# Designing a helical minibinder against NusB: mutations along two helices

The target is the transcription antitermination protein NusB.

Target sequence: MSENEHNDKDQRGREPSRRSGPSMADKRRRARRLVLQALYQWQIASSSVSQVEAEFLVDNDMEKVDKEFFRELLRGVTSQVKALDEALTPCIDRKVEDLDPIELSVIRMGAYELINRIDVPYRVAINEAVELTKKFGGTDGHKFVNSVLDKLAPKFREVEINASRSKR

Starting minibinder sequence: MTEIEKIDAQYAAAFQELKKLSAKYEEKRKEYERRGEKEKLAKLEAQYLEASRKIMKHMSELAYQEAEAEQ

This is the structural model for those sequences.
Amino acid sequence: MSENEHNDKDQRGREPSRRSGPSMADKRRRARRLVLQALYQWQIASSSVSQVEAEFLVDNDMEKVDKEFFRELLRGVTSQVKALDEALTPCIDRKVEDLDPIELSVIRMGAYELINRIDVPYRVAINEAVELTKKFGGTDGHKFVNSVLDKLAPKFREVEINASRSKR
Amino acid sequence: MTEIEKIDAQYAAAFQELKKLSAKYEEKRKEYERRGEKEKLAKLEAQYLEASRKIMKHMSELAYQEAEAEQ
């Protein structure tokens, strides 16, 4: 059933009459968007992670969001930011502090997923990061994000990547 | 343009508005910090927090509308 699920995942909302609620993928995509917004605020306002998390949980209706995925990504990225930046540094052509804040937040979140969320397919983690950057990042930022995460993925997802190539 | 695409565009526009507000805040914050203007800095922060939260609540409403449209 993997081939049929793969095709359906690429065309969200095309068949809404068959479902009464959002899929797990939709809830996680909504969570990632909120995490991006929260990470941006955390960078700018010098607010604590706990304060940012609390405000987002109060200010957003979480019914259609994967709340635990939101909490994990926000806490995980911020608590591991030094390790994430160290993993990302060989994949980047400049200093982390010189990156656009949106692009930096996106690659940190993508790196966290690639390293720590084996249940998220590597192509999904990269594609979600690219799509966020297309919507909210600078011109051509999505190409930068794609390049960085493509360089990072083999270090943590080699087995999955090799298995994916065998199915080609 | 679909309803979801319209909502996405509005969300992105609100995020751009937040980025512009944040850039102005950072510029003025650094200026007031350098000059030691503590009362102006406190007022600037209060204004920024109020304005940014309004934008973020609007973004939250748009995210909810998008989730409804995806049903």

Nothing here was made or tested in a lab: the structures are models, and every effect on binding is a prediction.

## Around the target's Q37 and F136

The first design carried one mutation, M59N, in the binder's helix 2. It was computed to be unfavorable, so the starting design stayed the current lead. In that lead, M59 lay against the target's Q37. The model gave no reliable placement for N59, so its new contacts can't be described. A plausible reason for the drop is that asparagine is shorter and more polar than methionine, leaving less apolar surface to cover Q37.

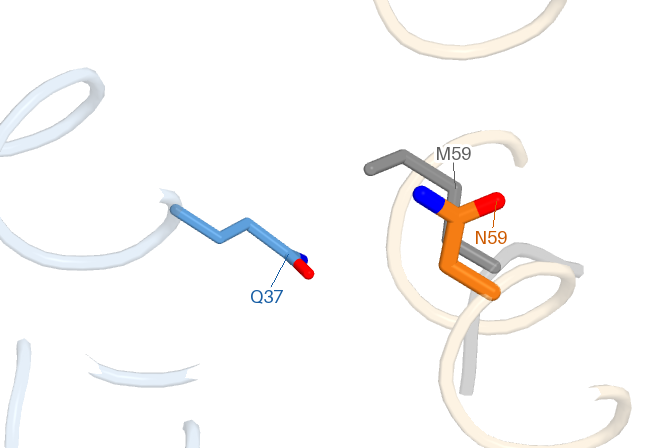
The binder's M59N laid onto the earlier design's pose, with the old side chain in gray, the new one in orange and the target's Q37 in blue. In every panel, a dashed line is a polar contact in that particular model; the text counts only contacts that most of the models share.

The next design changed two helix 1 positions together, Y11E/K19Y. The pair was computed to be strongly unfavorable, and neither mutation was kept. Y11 had packed against the target's R33 and F136 and hydrogen-bonded to Q37. K19 had packed on the target's Y40 and I102, while its side chain hydrogen-bonded to the backbone of F136. Neither replacement could be placed with confidence. E11 gives up an aromatic ring and Y19 gives up a flexible, charged chain, so both sets of contacts were probably at risk, but the result can't be divided between them.

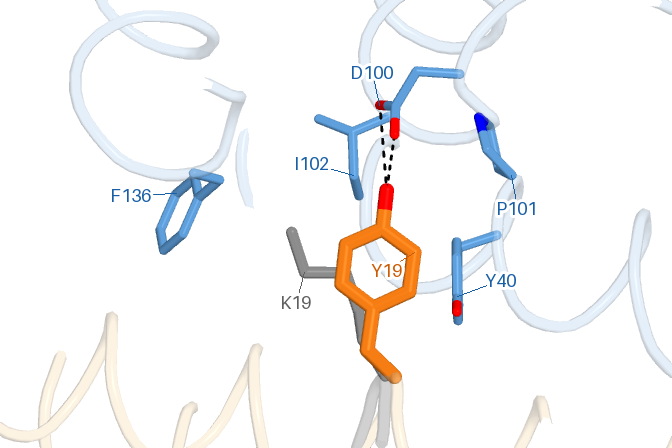
The binder's K19Y, shown with the target's Y40, D100, P101, I102 and F136.

A12V, also in helix 1, was tried alone. It was computed to be strongly favorable, and V12 was carried forward in the new current lead. A12 had made only marginal contact with the target's K135 and F136, whereas V12 packed against F136. The likely reason is simple: valine adds a little apolar bulk beside an aromatic ring. Elsewhere, the binder's S22 also came to rest on the target's I44.

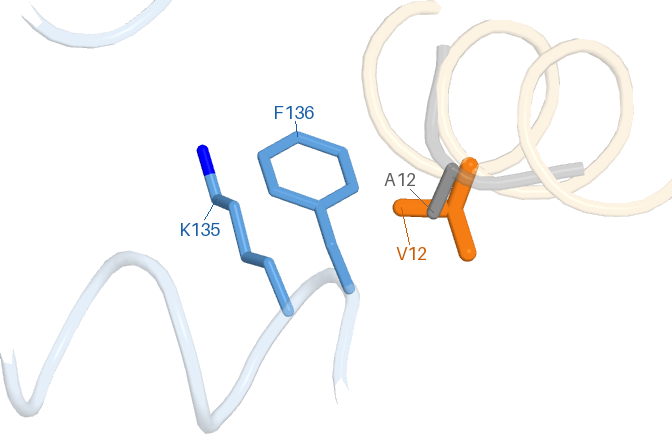
The binder's A12V, shown with the target's K135 and F136.

## The target's I44 and R33

Y48F, in helix 2, removes a single hydroxyl group. Even so, this design was computed to be strongly unfavorable, and Y48 stayed. In the current lead, Y48 packed on the target's I44, and no hydrogen bond to the target was listed for it. F48 had no dependable modelled position. Phenylalanine should be able to pack on isoleucine too, so the contacts don't explain the size of this loss. The hydroxyl seems to matter in some way they don't show.

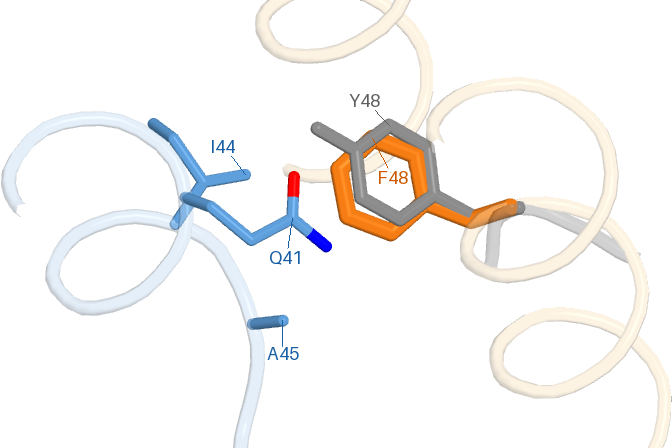
The binder's Y48F laid onto the earlier design's pose, with the target's Q41, I44 and A45.

E66D, further along helix 2, keeps the negative charge but shortens the side chain by one carbon. It was computed to be strongly unfavorable, so E66 remained. E66 had formed a salt bridge with the target's R33, and D66 could not be placed reliably. The shorter acid may simply not reach R33 well from this position.

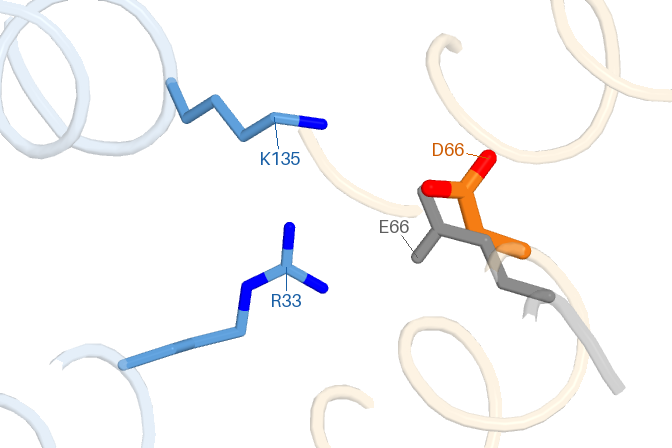
The binder's E66D, shown with the target's R33 and K135.

The next design combined F15L/Y48F/L49F. Together they were computed to be strongly unfavorable, and all three were dropped. F15 had packed on the target's L36, Y40, I102 and F136, Y48 on I44, and L49 had only grazed Q41, A45 and S47. None of the new side chains had a trustworthy pose. Y48F had already scored poorly by itself, so it may account for much of this result. F15L also gives up an aromatic ring in an apolar and aromatic patch, but its share can't be isolated, nor can that of L49F.

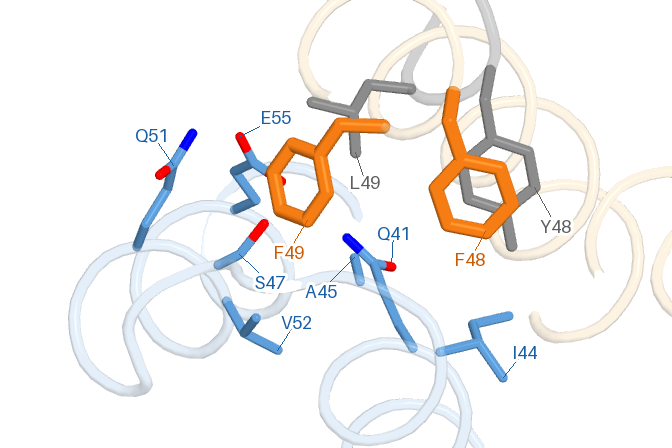
The binder's L49F and Y48F, shown with the target's Q41, I44, A45, S47, Q51, V52 and E55.

## Toward the target's N60, D61 and K64

S60A/A67M changed two positions in the second half of helix 2. The pair was computed to be favorable, and both mutations joined V12 in the current lead. S60 had hydrogen-bonded to the target's N60; A60 lost that bond but still packed on N60. A67 had packed on the target's K64, and M67 covered both R30 and K64. Methionine's longer apolar chain, lying along the carbon chains of those two residues, may have outweighed the lost hydrogen bond. Since the mutations came together, that remains an inference.

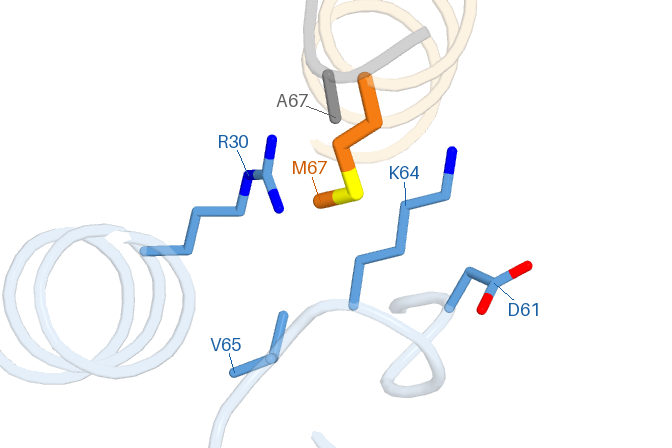
The binder's A67M, shown with the target's R30, D61, K64 and V65.

Y11Q/R53H/E66Q altered three polar or charged contacts at once. This design was computed to be strongly unfavorable, and the lead did not change. Y11 had packed on the target's R33 and F136 and hydrogen-bonded to Q37. R53 had packed on the target's E55 and formed a salt bridge with D59, and E66 had paired with R33. No replacement was confidently positioned. Glutamine at 66 has no charge to offer R33, and histidine is a weaker positive partner for D59 than arginine, so weakened charge pairing is a reasonable guess. Which mutation cost most is unknown.

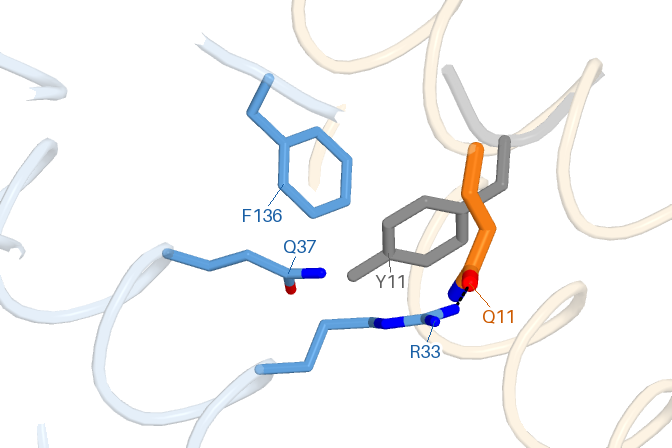
The binder's Y11Q, shown with the target's R33, Q37 and F136.

E45H/Y64K/E68Q was another triple, all in helix 2. It was computed to be favorable, and all three mutations were carried forward alongside V12, A60 and M67. E45 had hydrogen-bonded to the target's S46, at both its side chain and its backbone; H45 instead hydrogen-bonded to the backbone of the target's A45. Y64 and K64 both packed on the target's D61, and Q68 lost E68's faint contact with the target's K64. Placing a positive lysine beside the acidic D61 is the clearest possible benefit, though no salt bridge was listed.

Contacts also shifted elsewhere. The binder's F15 gained the target's Q37 but lost Y40, K19 also left Y40, M56 left Q37, and Y48 added A45. The gain therefore can't be pinned on one mutation.

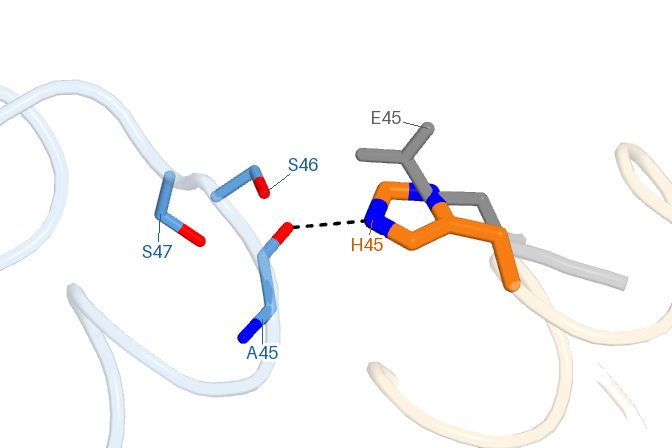
The binder's E45H, shown with the target's A45, S46 and S47.

## The aromatic patch, I44 and Y40

F15W/E26L paired two helix 1 mutations. The design was computed to be roughly neutral, neither clearly favorable nor unfavorable, so the current lead was kept. F15 had packed on the target's L36, Q37, I102 and F136; W15 kept all four and added Y40. L26 packed on the target's I44, as E26 had. The binder's R29 also gained a hydrogen bond to the backbone of I44. A larger aromatic ring appears to fit at position 15, but its extra contact brought no clear predicted gain in this combination.

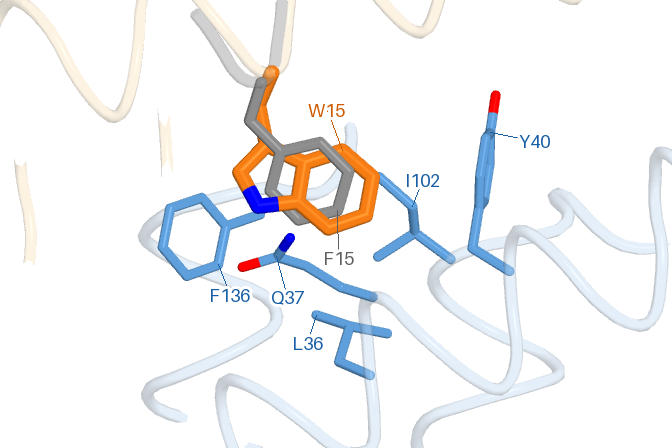
The binder's F15W, shown with the target's L36, Q37, Y40, I102 and F136.

S22Q/L49T/E66D touched both helices. It was computed to be strongly unfavorable, and none of it was kept. S22 had hydrogen-bonded to the target's Y40 and packed on Y40 and I44, L49 had made slight contact with Q41, A45 and S47, and E66 had held its salt bridge with R33. All three new side chains lacked a reliable pose. E66D had already been strongly unfavorable alone, so it may explain much of the drop, leaving S22Q and L49T unresolved.

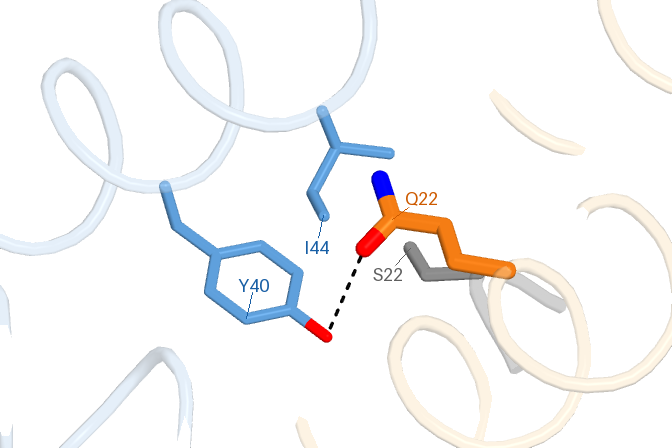
The binder's S22Q, shown with the target's Y40 and I44.

S22A/A60M came next, one mutation in each helix. This pair, too, was computed to be strongly unfavorable, so S22 and A60 stayed. Alanine can't replace the side-chain hydrogen bond between S22 and the target's Y40. At position 60, the small A60 had packed on the target's N60, and methionine is much bulkier. Either change could plausibly hurt, but neither new side chain was placed confidently and the two weren't separated.

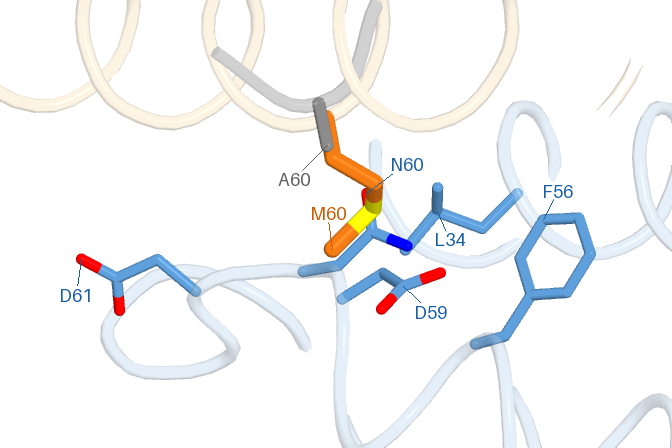
The binder's A60M laid onto the earlier design's pose, with the target's L34, F56, D59, N60 and D61.

E26M/M67W put apolar side chains at both positions. Its computed effect was about neutral, and the current lead stood. M26 still packed on the target's I44. M67 had packed on the target's R30, D61 and K64, with its backbone hydrogen-bonded to K64. W67 kept R30 and K64, added L34 and V65, but lost D61 and that hydrogen bond. Other gains included a salt bridge from the binder's D8 to R33, F15 packing on Y40, and R29 hydrogen-bonding to the backbone of I44. The exchange of contacts at position 67 may have roughly balanced out.

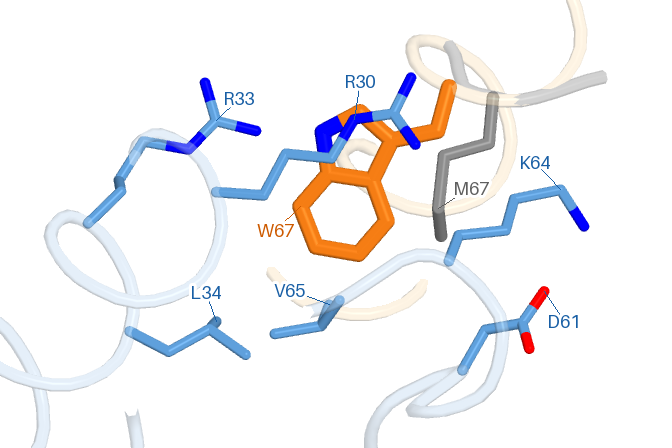
The binder's M67W, shown with the target's R30, R33, L34, D61, K64 and V65.

## The helix 2 core and neighboring contacts

M56P placed a proline within helix 2. It was computed to be strongly unfavorable, and M56 was retained. M56 had packed on the target's Q41 and F56, while P56 had no dependable pose. Proline lacks the backbone NH that helices use for hydrogen bonding, so it probably disturbed the helix as well as removing methionine's long apolar side chain.

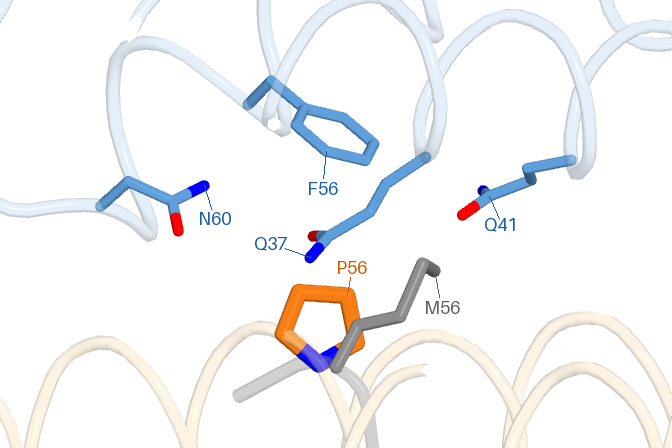
The binder's M56P, shown with the target's Q37, Q41, F56 and N60.

L18Q/A60V was computed to be strongly unfavorable, leaving the lead unchanged. L18 had packed on the target's Y40 and A60 on N60, and neither replacement could be positioned reliably. Glutamine is a more polar partner for the Y40 ring, and valine is bulkier than alanine beside N60. Both are possible causes, and the design doesn't separate them.

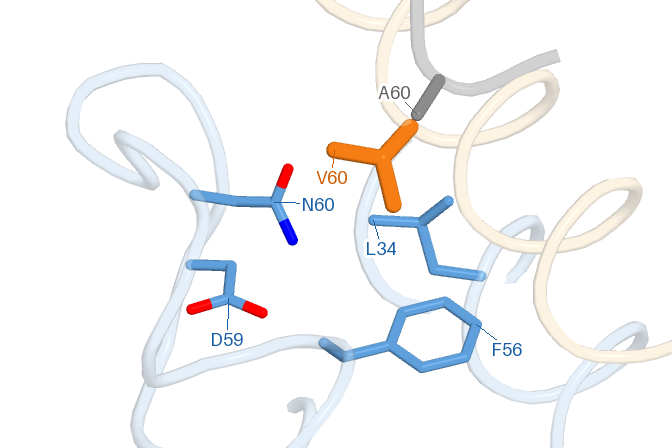
The binder's A60V, shown with the target's L34, F56, D59 and N60.

S22V/E66W/Q71M was likewise computed to be strongly unfavorable, and no part of it was adopted. Valine can't make the side-chain hydrogen bond that S22 made to the target's Y40, and tryptophan can't supply the charge that E66 offered R33. Q71 had barely reached the target's K64, so less was at stake there. The new poses were all uncertain, and the loss can't be assigned to one mutation.

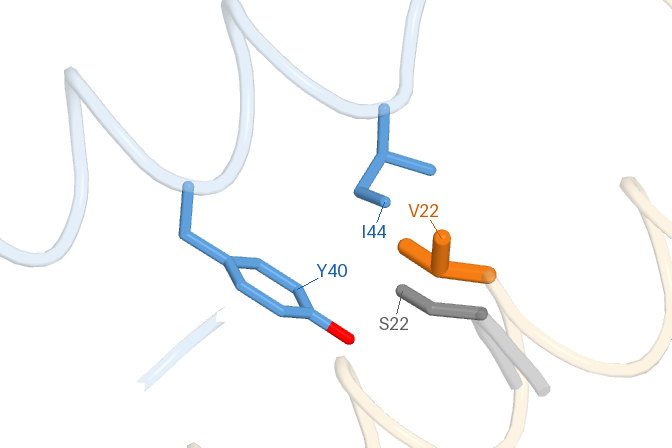
The binder's S22V, shown with the target's Y40 and I44.

E26Y/E66R was computed to be unfavorable, though not as severely, and it was not carried forward. E26 had packed on the target's I44 and E66 had formed its salt bridge with R33, but neither Y26 nor R66 kept a steady contact. R66 places a positive charge where the target already has R33, so repulsion is a likely contributor. New hydrogen bonds appeared from the binder's Y11 to R33 and from R29 to S46 and the backbone of I44. Against these, D8 lost its salt bridge with K135, V12 left K135, and F15 left L36.

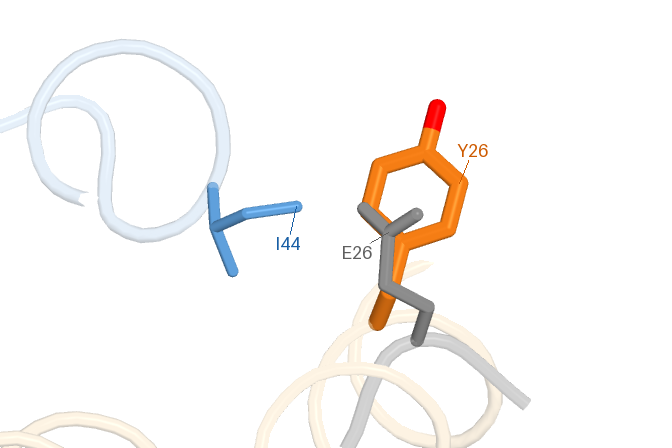
The binder's E26Y, shown with the target's I44.

## The best design and what NusB wants from a binder

The best design combined A12V, S60A, A67M, E45H, Y64K and E68Q. It was computed to be strongly favorable relative to the start, with a confidently modelled interface.

Final sequence: MTEIEKIDAQYVAAFQELKKLSAKYEEKRKEYERRGEKEKLAKLHAQYLEASRKIMKHMAELAKQEMQAEQ

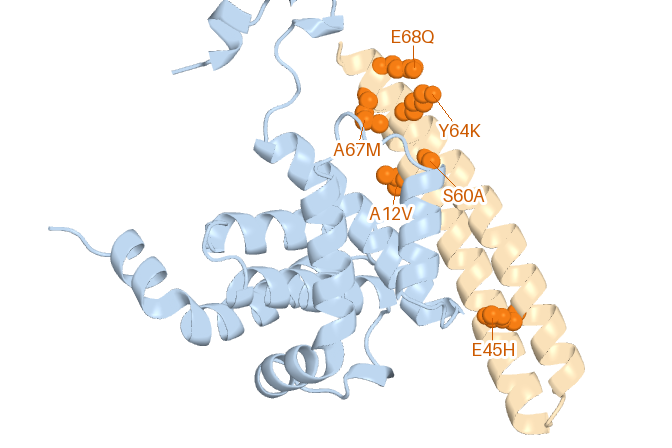
The whole final complex, with the target in pale blue, the binder in pale orange and the side chains that differ from the start as orange spheres.

On helix 1, the predictions favor apolar and aromatic side chains facing the target's L36, Y40, I102 and F136. V12 has the clearest support, having been tested alone. F15 carries much of this patch, and tryptophan looked tolerable there. Y11, L18 and K19 make useful contacts, but their replacements were only tried in combinations. S22 suits a small side chain that can hydrogen-bond to Y40; glutamine, alanine and valine all appeared in losing designs, though never alone. Position 26 seems more forgiving, since leucine and methionine appeared in neutral designs.

On helix 2, E66 stands out. Its salt bridge with the target's R33 seems to need both negative charge and glutamate's length: aspartate failed alone, and every other replacement sat in a losing design. Y48 is best kept, even though its contacts don't show why. M56 and M59 favor long apolar side chains, and proline at 56 is one to avoid. R53 offers positive charge to the acidic E55 and D59, and K64 may do the same for D61.

Position 60 appears to prefer something small, with alanine in a winning design and methionine and valine in losing ones, always alongside other mutations. At 67, methionine covers R30 and K64 well, and tryptophan gave no clear advantage. Overall, the predictions favor filling small apolar gaps, matching charges at full reach, and leaving helix 2 free of proline.